# Designing an antibody Fv against bacterial L-dopachrome isomerase

A tyrosine, aromatic yet able to hydrogen-bond, sits on a helix at this site of bacterial L-dopachrome isomerase, near a proline and a glutamine. All structures and binding effects here are a model's predictions, not measurements.

Target: MPLISLKTSVEIPENKREALLSELSKIVAESTGKPEQYVMAIIETADFMMGGHPSMAAFADVRGIGGINRETNAKISEKLCALLESRLSISPQRVYINFTDIPASNWGCNGSTFG

Starting Fv: VH: QVQLVQSGAEVKKPGSSVKVSCKASGGKWRVLLDGWVRQAPGQGLEWVGSVDDMIGIPNYARKFQGRVTITADKSSNIAYMELTSLRFEDTAVYYCARHDLSWLFGLKPENSDDGMVWGQGTTVTVSS VL: QSALTQPPSASGSPGQSVTISCTGTYNDVGDFDDVSWYQQHAGKVPKLMIFEDSKRHSGVPDRFSGSKSGNTASLTVSGLQAEDEADYYCSSLDYKTLITVFGGGTKLTVL

This is the structural model for those sequences.
């Protein structure tokens, strides 16, 4: 059950939102090796200050039931930063990503938990 | 361990529909894939489709797309396969098969021999 | 037309070893992730023999072994016995798409 929740300083044009969500979902599914049908991707726009500067930035919160480790996290960081640079012109140096491994009992779905 | 018991044999006319049930009992909960496989007389095994019992997203073989609906009810532990617009060629034994996907999510499998569990089969005969 | 290619038949004498191949291409099967092997005697339901490429199902004799290299899986039956005469099917599950495919089956004859 991977989740990627992305906040950017750049407002995404309405006609481009689905494509960006799809690319986020695929990055996470491919990098974790999990079926894409279990992936949730979210995008939001927010105001950013990083290093005392309001320049373009992004923050991603990545969570999973397993599949959070050094190797997988590095793959996601590389692919996500490349995507944000190519699609939104956000410098990789201004992207923060948190990775959280979630116990199955702490992940709810369909009125129950996975654990 | 998990045991799968399917509904009884059916005789159907062309153009009608059939709904086969598969009840699971025993075993411990994990992420489960409820699959369906058929075998026509004298033919090999053919995958029909599957559904998981948590989020309920089905995957169908292209050959059956538009004629099959596969569902799972987690609360009752029953999975269903409904095949519509029945044809003579749909005469087959239909098996449910449950696959434990727990390891994909970092969960330990409940036992070492649980790769896939099969039901006893349901014979569907399409005849005029 | 099965997405997995198996020889239609195989044969051996009692005591010999027989290997049945199962080959797919990426375009037809996706990832070749979880290979299983099934034995089916005439008029009987299929019996799971091997799963996760090489793990024997409970109660399966150790003379049945599975292996996988690239896009080819193999079932080897050593010390062939008359009761091993059956149809054998391979299958694979792609973990990314959860799509399953089957081989066309191999009729094993014990001479």
């Amino acid at each position: 059950m991977p989740l990627i929740s992305l906040k950017t300083s750049v407002e995404i044009p309405e006609n481009k939102r689905e494509a960006l969500l799809s690319e986020l979902s695929k990055i996470v599914a491919e990098s974790t090796g999990k079926p894409e049908q279990y992936v949730m991707a979210i995008i939001e726009t927010a105001d950013f200050m990083m290093g005392g500067h309001p320049s373009m930035a992004a923050f991603a919160d990545v969570r999973g039931i397993g599949g959070i480790n050094r190797e997988t996290n590095a793959k996601i960081s590389e692919k996500l930063c490349a995507l944000l640079e190519s699609r939104l012109s956000i410098s990789p140096q201004r992207v923060y990503i948190n990775f959280t491994d979630i116990p199955a009992s702490n992940w709810g779905c369909n009125g129950s938990t996975f654990g | 361990q998990v045991q799968l018991v399917q509904s009884g044999a059916e005789v159907k006319k062309p153009g009608s529909s059939v709904k086969v049930s598969c009840k699971a009992s025993g075993g411990k909960w994990r992420v489960l894939l409820d699959g369906w496989v058929r075998q026509a007389p004298g033919q090999g095994l053919e995958w029909v489709g599957s559904v998981d019992d948590m989020i309920g997203i089905p995957n169908y073989a292209r050959k059956f797309q538009g004629r099959v609906t596969i569902t799972a009810d987690k609360s009752s532990n029953i999975a269903y396969m409904e095949l519509t617009s029945l044809r003579f060629e749909d005469t087959a034994v239909y098996y449910c098969a449950r696959h434990d996907l727990s390891w994909l999510f970092g969960l330990k499998p409940e036992n070492s021999d649980d790769g896939m569990v099969w039901g006893q089969g349901t014979t569907v005969t399409v005849s005029s | 037309q099965s997405a997995l290619t198996q020889p239609p038949s195989a044969s051996g004498s009692p005591g010999q070893s027989v290997t049945i191949s199962c080959t797919g291409t990426y375009n037809d099967v996706g990832d070749f992730d979880d290979v299983s092997w099934y034995q089916q005697h005439a008029g009987k339901v299929p019996k799971l023999m091997i799963f996760e490429d090489s793990k024997r199902h409970s109660g399966v004799p150790d003379r049945f072994s599975g292996s996988k290299s690239g896009n080819t899986a193999s079932l080897t039956v050593s010390g062939l016995q008359a009761e091993d005469e059956a149809d054998y099917y391979c299958s694979s599950l792609d973990y990314k798409t959860l799509i399953t495919v089957f081989g066309g089956g191999t009729k094993l004859t014990v001479l």

H: and L: mark the binder's heavy and light chains, and unprefixed residues are the target's. Numbering is sequential along each chain. Each round modifies the best design so far, called the parent sequence.

## Round 1

H:D52S/L:Y95W replaces an aspartate resting against Y38 and a tyrosine grazing P35. With these replacements, the binder is predicted to hold the target more firmly, and both carry forward. H:S52 hydrogen-bonds to Q37, while L:W95 still only grazes P35. A small, neutral side chain may suit H:52, though neither change is tested alone.

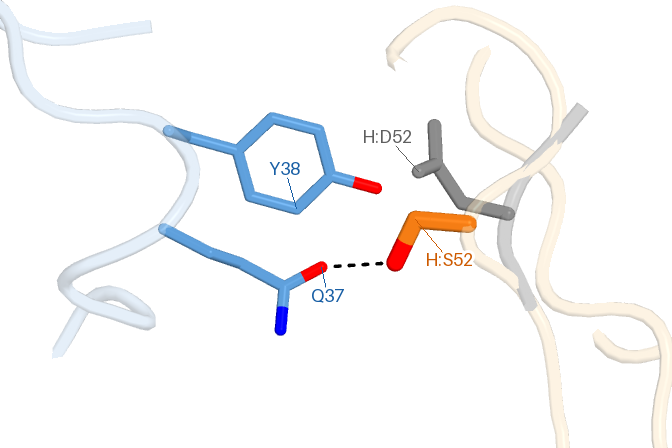
H:D52S beside Q37 and Y38, with the old side chain gray, the new one orange and target residues blue. Here and below, any dashes link polar atoms that lie close in one sampled model; the text follows the consensus of the predictions, so the two can differ.

## Round 2

H:I57M/H:L101N/L:L98F alters residues that respectively touch Q37, brush Y38 and lie against P35 and Q37. Should these replacements be made, predicted recognition deteriorates sharply, so the parent sequence stays. The model cannot place this variant reliably, leaving the cause open.

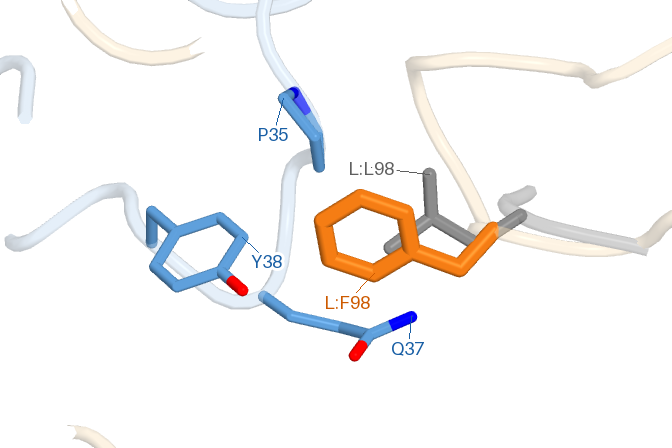
L:L98F with P35, Q37 and Y38.

## Round 3

H:S52D/H:I55L changes the serine bonded to Q37 and an isoleucine spanning Q37 and Y38. As for this pair, the binder ends up binding worse in the model, and neither is kept. H:D52 hydrogen-bonds to Y38 instead, and H:L55 touches only Y38. Both let go of Q37, which may explain the decline.

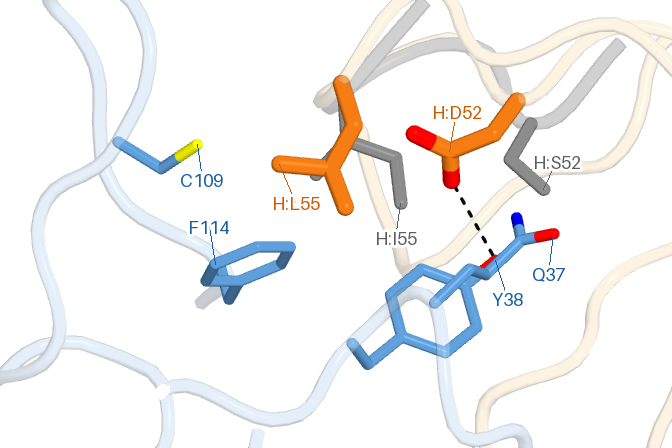
H:S52D/H:I55L with Q37, Y38, C109 and F114.

## Round 4

H:V31L/L:D94K/L:W95T replaces a valine against Y38, an aspartate with no lasting contact and the tryptophan grazing P35. With these, the predicted hold is firmer, and all join the parent sequence. H:L31 reaches M1, Y38 and F114, and the L:K96 backbone bonds to that of E36. L:K94 makes no lasting contact, and L:T95 only skims the target. Leucine's longer hydrophobic reach plausibly contributes.

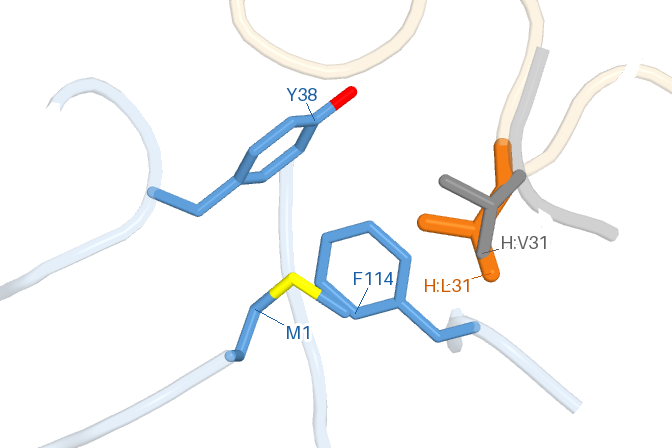
H:V31L with M1, Y38 and F114.

## Round 5

H:S52D/H:K108E changes the serine bonded to Q37 and a lysine with no stable partner. Should both be made, recognition is expected to deteriorate greatly, and they are dropped. H:D52 leans on Y38 without the Q37 bond, H:E108 finds no partner, and H:L31 loses M1 and Y38. The added negative charge may unsettle the neighboring hydrophobic contacts.

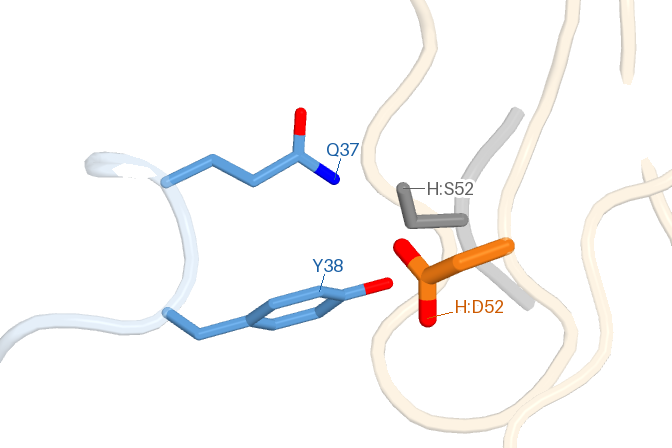
H:S52D with Q37 and Y38.

## Round 6

H:S52R/H:I57M replaces two residues that contact Q37. As for this variant, modelled binding ends up far worse, and the parent sequence stands. No dependable complex emerges. Arginine may be too large here, but H:I57M also appears in round 2 and could be responsible.

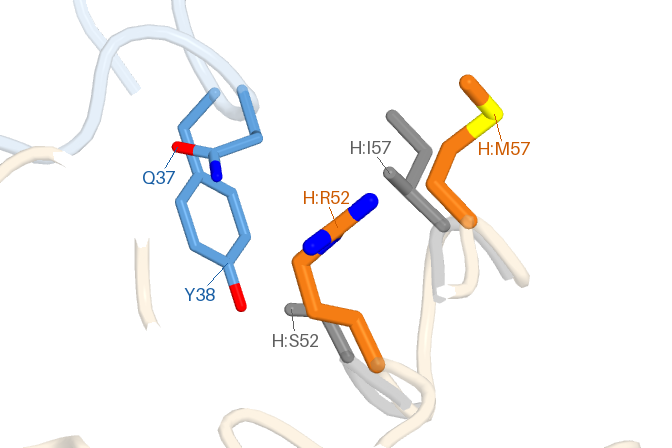
H:S52R/H:I57M with Q37 and Y38.

## Round 7

H:L31I/H:S52L/L:L98Q changes the leucine against M1, Y38 and F114, the serine bonded to Q37, and the leucine on P35 and Q37. With these, the binder is predicted to hold much less firmly, and none is retained. H:I31 keeps the same partners, but H:L52 touches Q37 and Y38 without a hydrogen bond, L:Q98 loses Q37, and the E36 backbone bond disappears. These losses are the likelier cause.

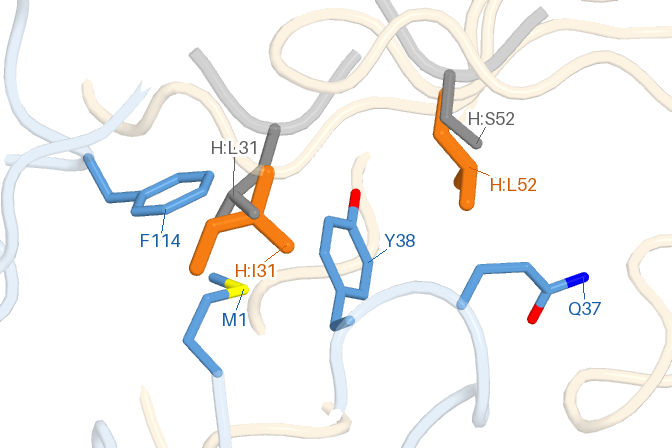
H:L31I/H:S52L with M1, Q37, Y38 and F114.

## Round 8

L:F32Q/L:K96V replaces a phenylalanine with no lasting contact and the lysine whose backbone bonds to E36. Should both be made, predicted recognition improves, and they enter the parent sequence. L:Q32 hydrogen-bonds to the E30 backbone and touches G33. L:V96 keeps the E36 bond and nestles against A29, E30 and G33, while L:T95 gains a bond to the G33 backbone. Glycine leaves the main chain accessible, which probably suits these compact or polar side chains.

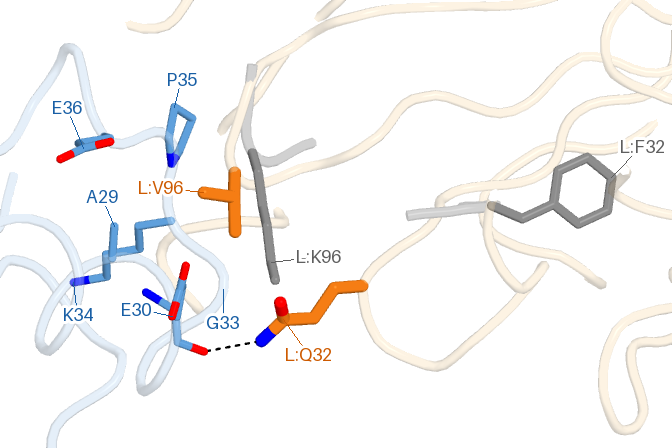
L:F32Q/L:K96V with A29, E30, G33 and E36.

## Round 9

H:R30L/H:S52D changes an arginine that lies against F114 and bonds to the T113 and G115 backbones, plus the serine bonded to Q37. As for this pair, predicted binding ends up worse, and it is discarded. H:D52 bonds to both Q37 and Y38, but H:L30 merely grazes F114. Leucine cannot supply arginine's hydrogen bonds, a likely cost.

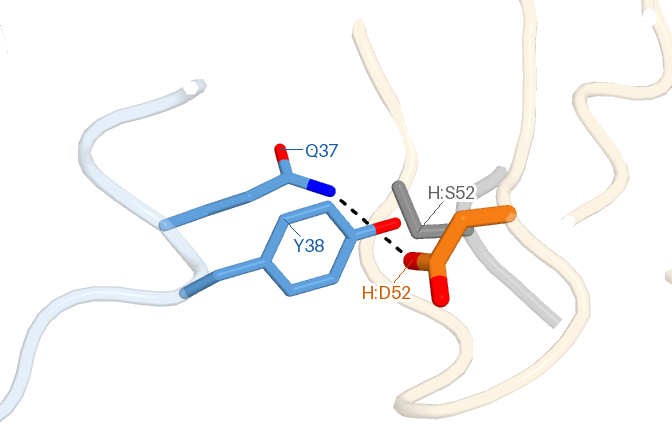
H:S52D with Q37 and Y38.

## Round 10

H:S52K/H:L107R/L:V96I alters the serine bonded to Q37, a leucine against I65 and the valine against A29, E30 and G33. With these, the modelled hold is far weaker, and the parent sequence remains. The variant has no trustworthy placement. Every replacement adds bulk, so crowding is possible but unproven.

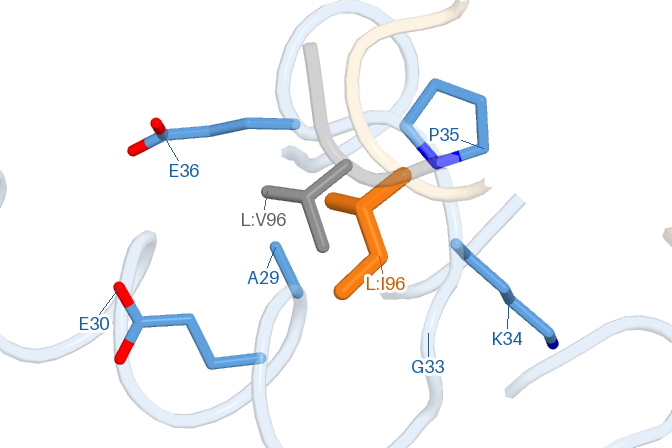
L:V96I, laid onto the earlier design's pose, with A29, E30, G33 and E36.

## Round 11

H:L31A/H:L101N replaces one leucine against M1 and F114 and another brushing Y38. Should both be made, recognition is predicted to deteriorate sharply, so neither is adopted. The model settles on no reliable complex. Both remove hydrophobic bulk, and H:L101N, shared with round 2, may disturb its own loop.

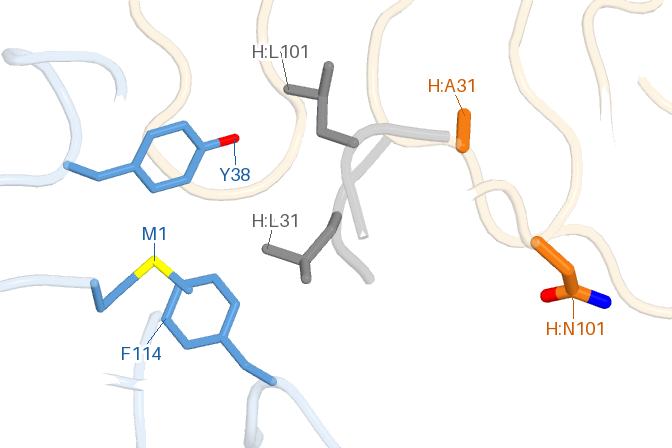
H:L31A/H:L101N, laid onto the earlier design's pose, with M1, Y38 and F114.

## Round 12

H:M54V/H:F105M changes a methionine that touches C109 and F114 and makes a backbone hydrogen bond with N110, and a phenylalanine among M1, K34, P35 and Y38. As for these, computed binding ends up worse, and both are dropped. H:V54 loses the N110 bond, and H:M105 shifts to I65 and F114. An aromatic ring probably fills the original pocket better.

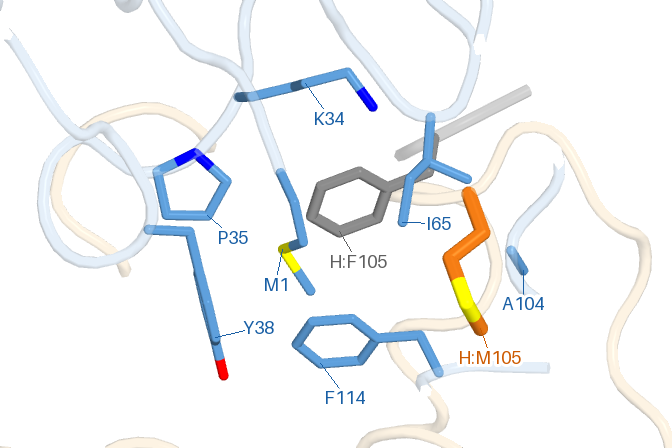
H:F105M with M1, K34, P35, Y38, I65 and F114.

## Round 13

H:L32N/H:S52P/L:L98I replaces a leucine brushing Y38, the serine bonded to Q37 and the leucine on P35 and Q37. With these, the predicted hold is less firm, and the parent sequence stays. H:N32 has no stable contact, H:P52 only skims Q37 and Y38, and L:I98 retains just P35. Weaker engagement of Q37 may again be responsible.

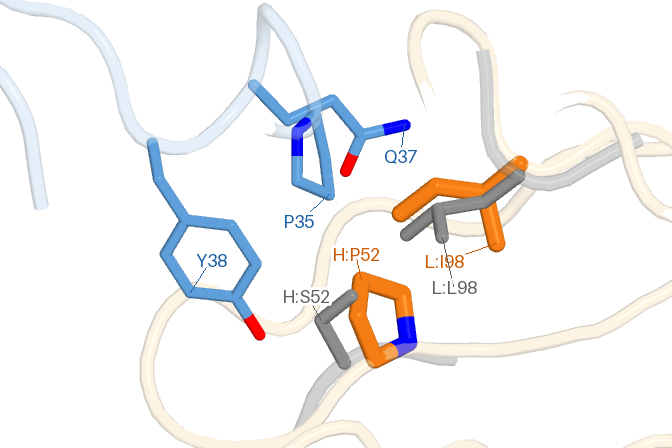
H:S52P/L:L98I with P35, Q37 and Y38.

## Round 14

H:M54H/H:I57Q changes the methionine at C109, N110 and F114 and an isoleucine against Q37. Should both be made, modelled recognition deteriorates, and neither carries forward. H:H54 keeps N110 and F114 but loses C109. H:Q57 still touches Q37, though H:I55 no longer does. Polar side chains may fit these spots less well.

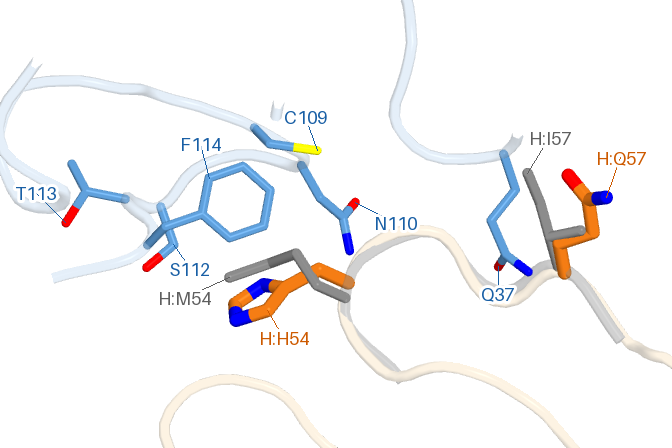
H:M54H/H:I57Q with Q37, C109, N110 and F114.

## Round 15

H:L32K/H:I57A replaces the leucine brushing Y38 and the isoleucine against Q37. As for this pair, the binder is expected to end up binding worse, and it is set aside. Both positions keep their partners, and H:R30 loses its G115 bond. The contacts explain little beyond that.

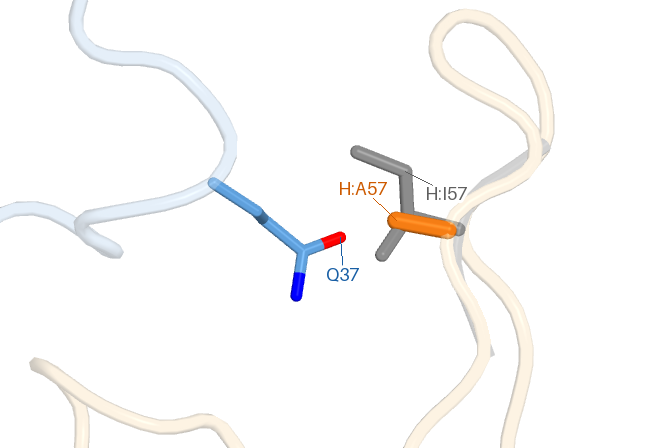
H:I57A with Q37.

## What the target wants

The best design comes from round 8 and is predicted to bind far better than the start, with moderate confidence in its interface. It carries H:V31L/H:D52S/L:F32Q/L:D94K/L:Y95T/L:K96V.

Final Fv: VH: QVQLVQSGAEVKKPGSSVKVSCKASGGKWRLLLDGWVRQAPGQGLEWVGSVSDMIGIPNYARKFQGRVTITADKSSNIAYMELTSLRFEDTAVYYCARHDLSWLFGLKPENSDDGMVWGQGTTVTVSS VL: QSALTQPPSASGSPGQSVTISCTGTYNDVGDQDDVSWYQQHAGKVPKLMIFEDSKRHSGVPDRFSGSKSGNTASLTVSGLQAEDEADYYCSSLKTVTLITVFGGGTKLTVL

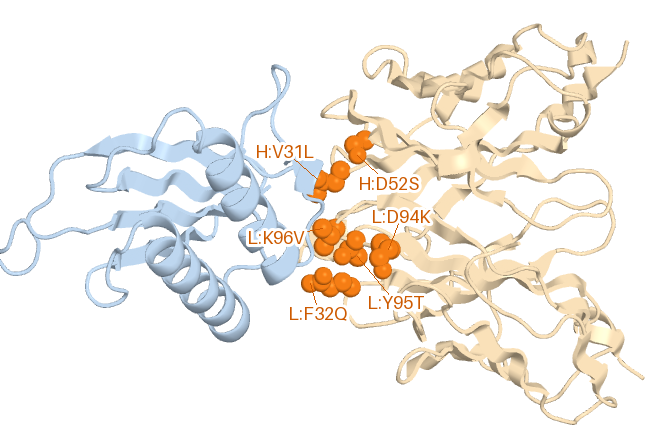
The final complex, with the target pale blue, the binder pale orange and side chains that differ from the start as orange spheres.

Because replacements always come in groups, individual preferences are inferences. The predictions favor hydrophobic cover over M1, P35, Y38 and F114, shared among leucine at H:31, methionine at H:54 and phenylalanine at H:105. Around Q37, they favor a small, neutral hydrogen-bonding serine at H:52, supported by H:N59, H:I55, H:I57 and L:L98.

The edges of the site offer backbone hydrogen bonds. Arginine suits H:30 beside T113 and G115, while L:Q32, L:T95 and a compact L:V96 engage the stretch from A29 to E36.

The predictions disfavor charge, bulk or proline at H:52, and shrinking or adding polarity to the hydrophobic residues, including H:L101 despite its faint contact.